Mutating a minibinder against a jacalin-type lectin domain

An arginine in one of the target's loops offers both a positive charge and a long side chain to pack against. The target is a jacalin-type lectin domain-containing protein from vascular plants, and the binder is a 74-residue miniprotein. All structures and binding effects described here are inferred by computation, not observed.

Target: MELIGKREGDPAIAAFLGNLGASDGGIPLPSRRAFPALKSRPACEYHNYEGLGVSLCFEESALEAVHVYNGTHGYSQFMGDLPHGLRIGMTGREIVELLGEPDGKAGGGRGGGPISIAYKERGLHINFLGSSWENSDSAIDSVTIHAPQPQTMAIEDH

Starting binder: MSELDKYWLSVNQKVKDDDGNEVLVPVPGVVVRDGDVYVYRAPDPNDPSELIETEVTVKDGSIYDDNGDVLWER

Predicted complex (target, then binder):
Amino acid sequence: MELIGKREGDPAIAAFLGNLGASDGGIPLPSRRAFPALKSRPACEYHNYEGLGVSLCFEESALEAVHVYNGTHGYSQFMGDLPHGLRIGMTGREIVELLGEPDGKAGGGRGGGPISIAYKERGLHINFLGSSWENSDSAIDSVTIHAPQPQTMAIEDH
Amino acid sequence: MSELDKYWLSVNQKVKDDDGNEVLVPVPGVVVRDGDVYVYRAPDPNDPSELIETEVTVKDGSIYDDNGDVLWER
Repeated sequence: MELIGKREGDPAIAAFLGNLGASDGGIPLPSRRAFPALKSRPACEYHNYEGLGVSLCFEESALEAVHVYNGTHGYSQFMGDLPHGLRIGMTGREIVELLGEPDGKAGGGRGGGPISIAYKERGLHINFLGSSWENSDSAIDSVTIHAPQPQTMAIEDH
Repeated sequence: MSELDKYWLSVNQKVKDDDGNEVLVPVPGVVVRDGDVYVYRAPDPNDPSELIETEVTVKDGSIYDDNGDVLWER
């Protein structure tokens, strides 16, 4: 389900949350937290659904990102659908078999913590629990879903 | 354009394990460019009533804190 860009209150977002909470209890109230505007950036607001394993980030009332967790960071395991057939229970090997070679990789070096991969044109950033590129069976820690970005986009010095 | 200079990536946070060793934990979030600086924004994984917002330094695609310790390594 394509949610990025939907406005707060959109029925598609409500349907996504309702499907996650697939119980007689309905959608739980989120924890709300806000970052104030910066000099050149709008404010943003997080709606954190810890029991559903998901956090929604809105900028100017438009959904800019979805963070899902695999039972990490105080969140329950996300049990919903992810784009492109991705599943929270996949290993790194399974993800590369499904999606192909990532267009970004980070972590795992001598000084480095957990590894991550990016599929920027698909709008995916995937964090793993492990720190070793030699362990293709490492489990997902979390996934961020965002608007597609150019494959060549990279953070650079100033 | 707000989507330019917005980088969806985790910045690692140092935590201590049960043995007192420092380990890095990914914290899903965003690094945004605000003028001449980069700012990391994320929910605080240690306190769900709080947010993390801090200026970071970027060098060779890696992200560092004010002490020069690596927060995210390309």

Mutations are always in the binder, and each mutant is made from, and compared with, the best design so far.

Q: What does G29L do?

A: It is predicted to diminish binding sharply. The glycine, in the binder's second strand, only grazes target Y46 and H67, and the mutant cannot be placed with confidence. Leucine may be too bulky here, or the backbone may need glycine's flexibility.

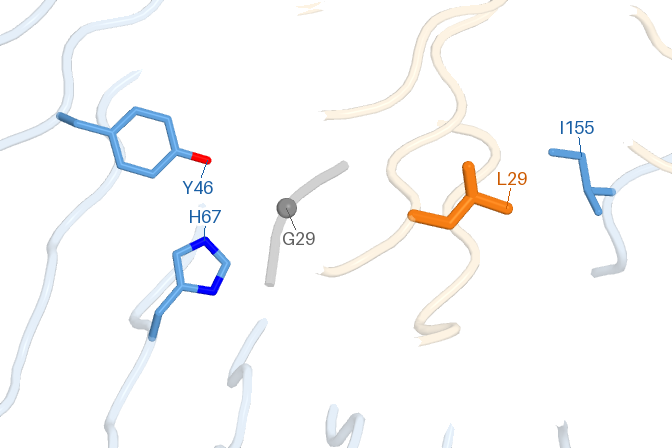
G29L near target Y46 and H67, with the old side chain gray, the new one orange and target residues blue. Each close-up shows one of several predicted models, with close polar atoms joined by dashes; the discussion ignores those that don't recur across predictions.

Q: How do K6R and G29N fare together?

A: The mutant scores far below the starting design. The first-strand lysine forms salt bridges with target E59 and E64, but the mutant has no reliable pose. Arginine keeps the charge, so suspicion falls on losing the glycine again, though neither mutation is isolated.

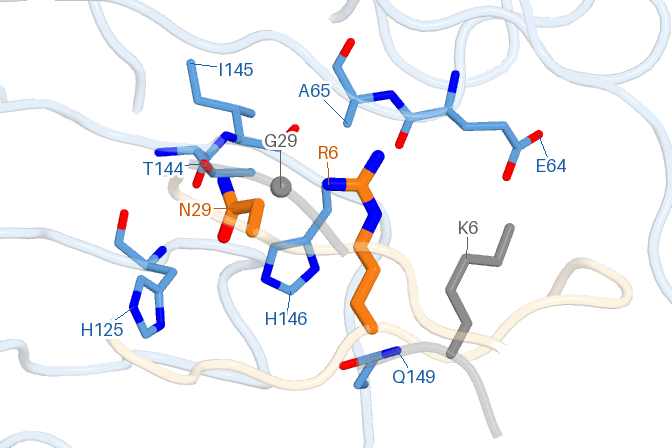
K6R and G29N with target E64, H146 and Q149.

Q: What follows from Y38V?

A: Predicted binding falls steeply. This third-strand tyrosine packs against target I155 and H158 and hydrogen-bonds to H158 and the E156 backbone. Valine lacks both its reach and its hydroxyl, which may be why no convincing complex emerges.

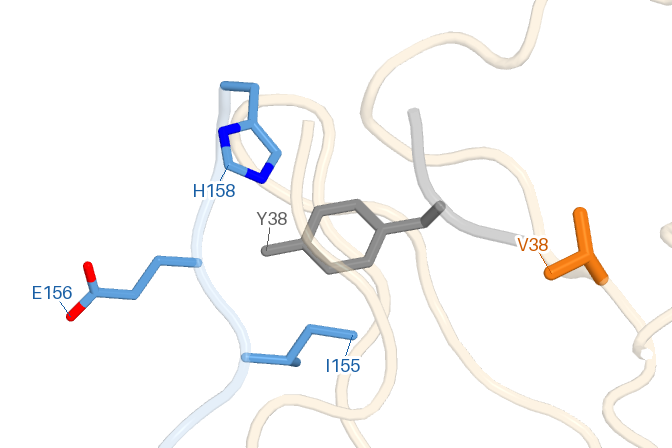
Y38V beside target I155, E156 and H158.

Q: What about W8H with E73W?

A: The pair scores about level with the start and is not kept. Histidine gives up tryptophan's packing on target A65 and H67, stays against E64 and H146, and hydrogen-bonds to E64. As the pose shifts, binder residue 73 moves its backbone pairing from target G107 to K105. Gains and losses may cancel.

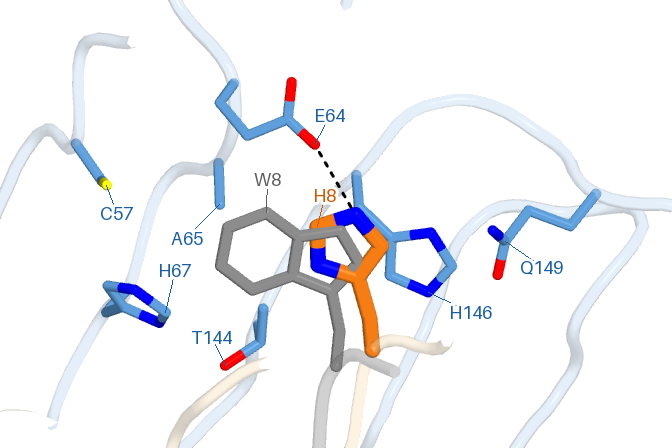
W8H among target E64, H67 and H146.

Q: How does V31T with D34N compare?

A: It is predicted to diminish binding greatly. In the second strand, the valine rests on target I155, while the aspartate hydrogen-bonds to the target loop at K39 and S40. Making one polar and the other neutral leaves the pose uncertain, and either could be responsible.

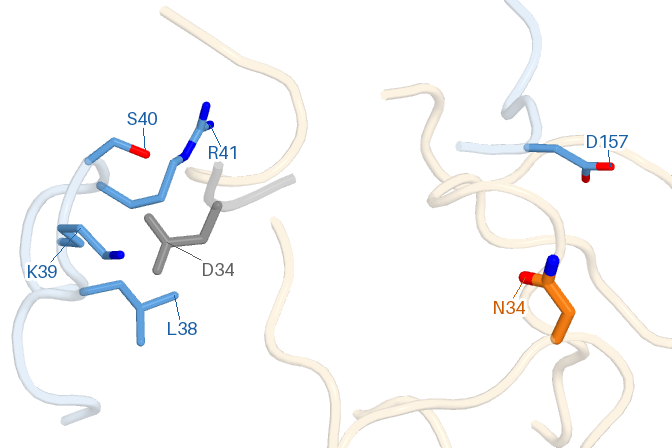
D34N by target K39, S40 and R41.

Q: What is the effect of V32F?

A: It is predicted to boost binding, and becomes the best design so far. Valine lies against target R41, and phenylalanine reaches P42 as well. An aromatic face plausibly suits the arginine's flat end and the proline ring. The pose also shifts, taking binder K6 away from the like charge of target R41.

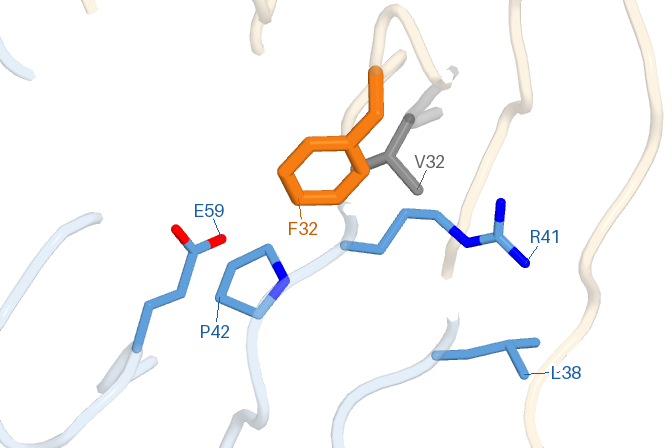
V32F next to target R41 and P42.

Q: Where does W8Y with E73R land?

A: It scores far below the V32F design. Tyrosine hydrogen-bonds to target E64 but loses tryptophan's packing on C57, E59, A65 and H67. Residue 73 of the binder switches its backbone pairing from target K105 to G107 in a shifted pose. Thinner packing and the shift could both contribute.

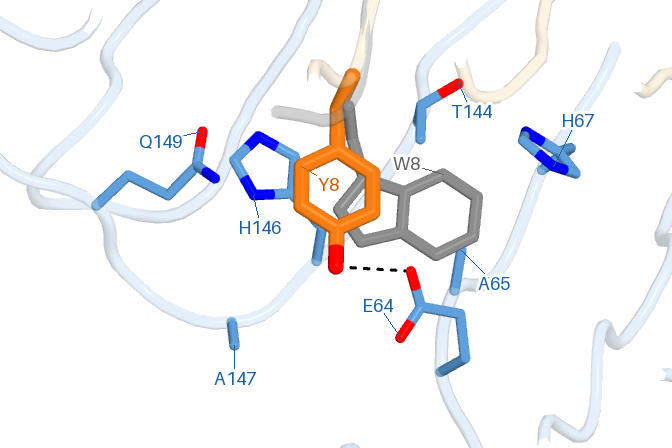
W8Y among target E64, H146 and Q149.

Q: What happens with S10I and W72I?

A: The computed loss of binding is large, and no trustworthy pose remains. Isoleucine cannot replace the serine's side-chain hydrogen bond to target N127. Nor is it likely to cover target G104, K105, A106, A118 and H125 as the seventh-strand tryptophan does.

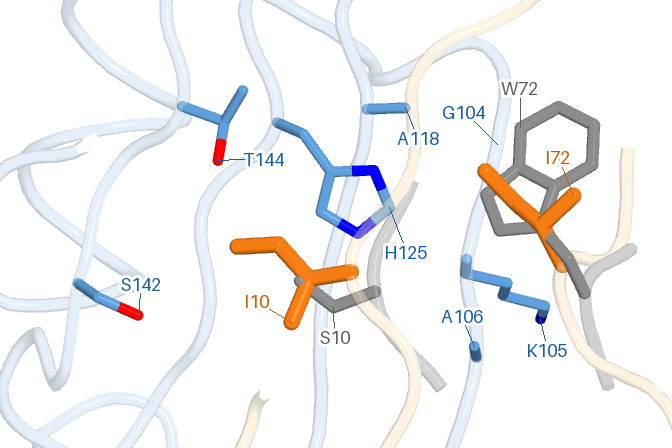
W72I and S10I near target G104, A118 and H125.

Q: And D34M, R41P and E53A together?

A: This mutant scores far below the best design so far, with no dependable placement. Binder D34 and E53 form salt bridges with target R41, and the binder's own R41 pairs with target E59. The mutations remove all these charges, and proline may also distort the third strand.

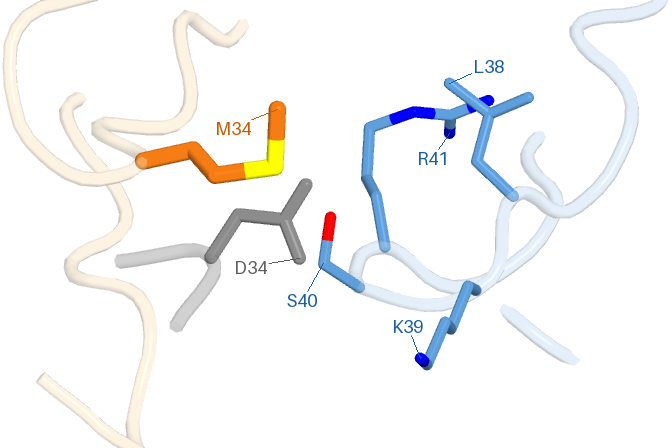
D34M beside target K39, S40 and R41.

Q: What comes of L9I, D34E and W72F?

A: Together they are predicted to boost binding, and all are carried forward. Isoleucine packs on target H125, which leucine hardly reaches. Glutamate keeps a hydrogen bond to target S40, though not the salt bridge to R41. Phenylalanine retains target G104, A118 and H125, trading K105 and A106 for K120. Closer packing around H125 may help, but the credit cannot be divided.

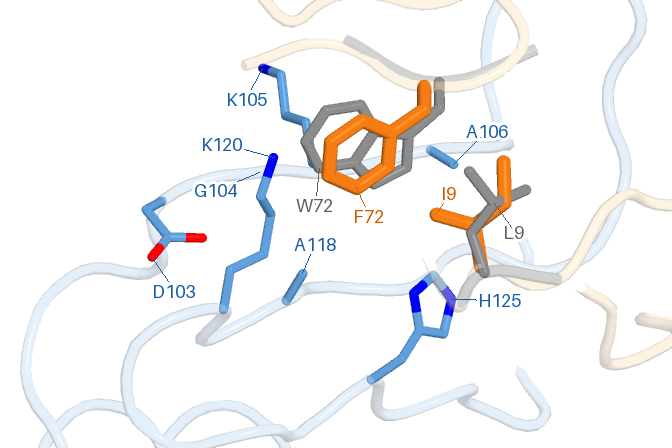
W72F and L9I around target A118, K120 and H125.

Q: How does D5A with P26K do?

A: It scores below the best design so far. Loop position 5 makes little contact either way. Lysine keeps proline's packing on target P114 and N127, adds I115 and hydrogen-bonds to S116, but binder D69 loses its salt bridge to target R110. That loss, or proline's lost rigidity, may outweigh the additions.

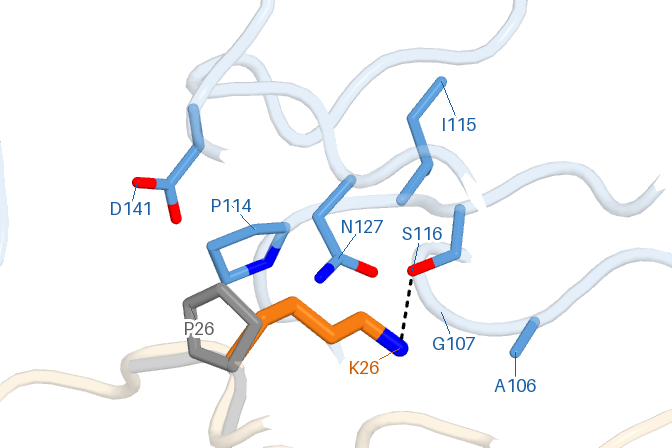
P26K near target P114, S116 and N127.

Q: What does P28Y change?

A: It is predicted to diminish binding substantially. Like the second-strand proline, tyrosine packs on target H67, and it adds T144 and a hydrogen bond to N127, while binder V25 leaves target H73. The contacts hardly explain so large a drop; proline may be shaping the backbone.

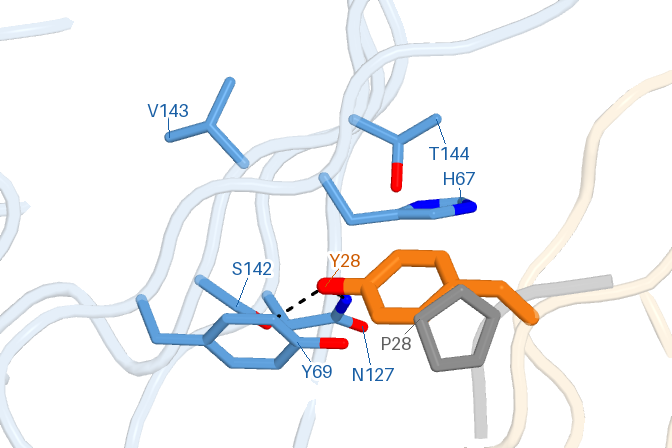
P28Y among target H67, N127 and T144.

Q: What about K6N with P26T?

A: Modelled binding weakens markedly. Asparagine hydrogen-bonds to target R41 but forfeits lysine's salt bridges to E59 and E64. Threonine keeps target N127 and loses P114. Binder E53 also loses its salt bridge to target R41, so several losses could be adding up.

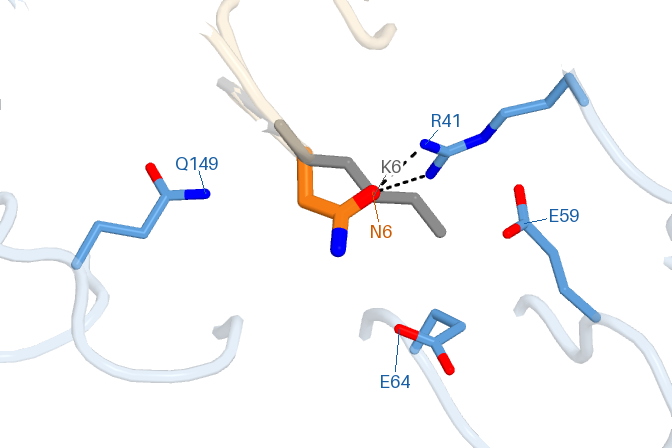
K6N with target R41, E59 and E64.

Q: How do L24M, G61Y and R74I compare?

A: The trio scores below the best design so far. Methionine sits on target G113 just as leucine does. Tyrosine gives a binder loop new packing on target M153 and A154, while isoleucine gives up the terminal arginine's contact with Q151. The contacts point to no clear cause.

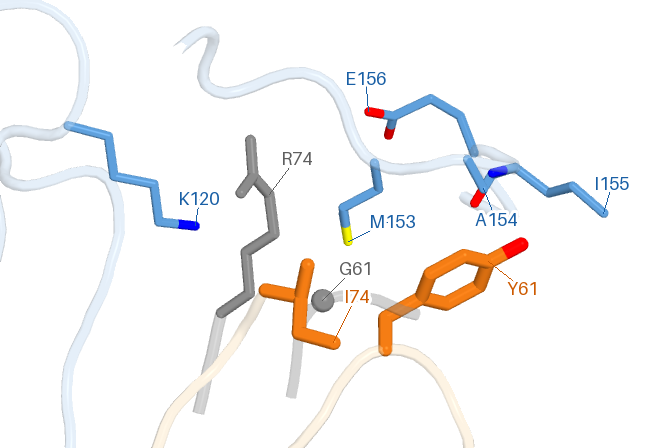
R74I and G61Y near target K120, M153 and A154.

Q: What results from R41H and K59A?

A: Predicted binding is essentially unchanged, and neither is kept. Histidine trades the binder arginine's salt bridge with target E59 for a hydrogen bond to S40, so that bridge seems replaceable. Binder position 59 has no lasting target contact in either form.

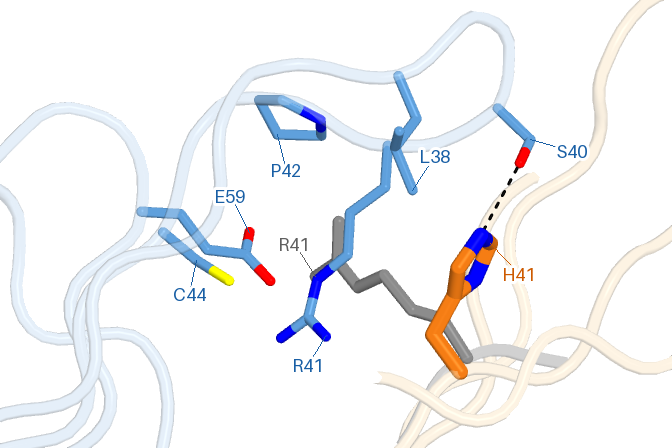
R41H near target S40, R41 and E59.

Q: How does Y7I with W8H fare?

A: The mutant scores above the best design so far, and both mutations are kept. Isoleucine largely gives up tyrosine's contacts with target K120 and M153. Histidine again hydrogen-bonds to target E64, and binder K6 now packs against that glutamate too. Smaller side chains may let the first strand settle, but W8H is never tested alone, and its earlier pairing was neutral.

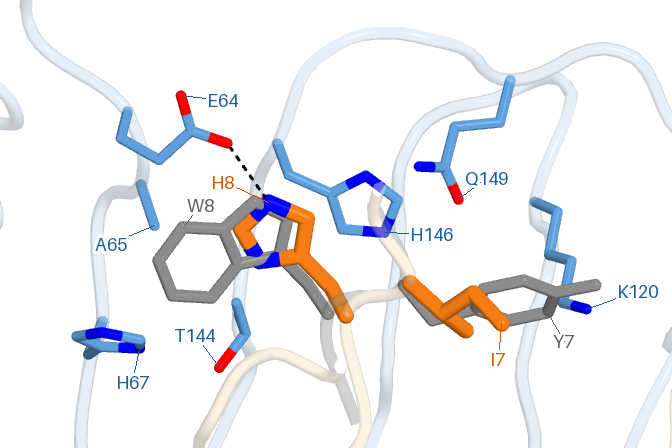
W8H and Y7I by target E64, K120 and H146.

Q: What does P43K do?

A: It is predicted to diminish binding. Lysine keeps the third-strand proline's contact with target Y46 and adds a hydrogen bond to N48. However, binder E34 loosens its hold on target S40, and binder K6 stops packing on target E64, suggesting that proline helps position other residues.

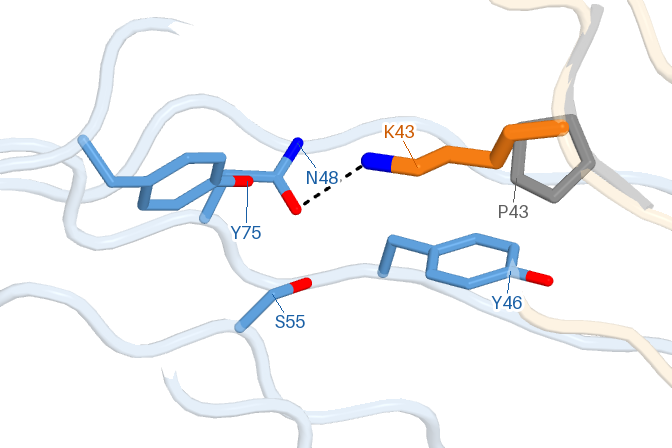
P43K beside target Y46 and N48.

Q: And V39S?

A: It scores below the best design so far. The third-strand valine packs against target R41, whereas serine makes no stable contact. A small polar group probably cannot replace that hydrophobic support.

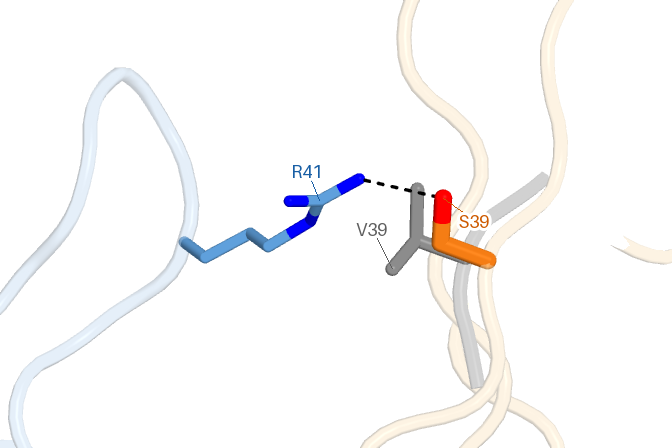
V39S next to target R41.

The best design overall carries Y7I, W8H, L9I, V32F, D34E and W72F. It scores far above the start, with a confidently predicted interface.

Final binder: MSELDKIHISVNQKVKDDDGNEVLVPVPGVVFREGDVYVYRAPDPNDPSELIETEVTVKDGSIYDDNGDVLFER

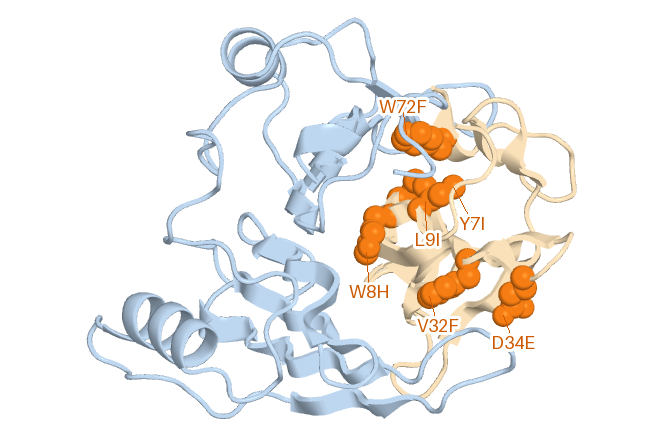
The final complex, with the target pale blue, the binder pale orange and side chains that differ from the start as orange spheres.

The predictions favor surrounding target R41 with an aromatic ring at binder position 32, a hydrophobic side chain at 39 and acids at 34 and 53, which both form salt bridges to it in the final model. Target E59 and E64 suit lysine at binder position 6, with histidine at 8 as a hydrogen-bond partner for E64. Around target H125 and N127, the favored binder has a small polar residue at 10 and an aromatic at 72, and its backbone at 73 pairs with target K105.

The predictions also favor keeping binder G29, Y38 and the prolines at 26, 28 and 43, although the evidence for P26 and several of the preferences above comes from combined mutations. They argue against stripping charges around target R41, making binder position 39 small and polar, or exchanging a proline for a longer side chain merely to gain a hydrogen bond.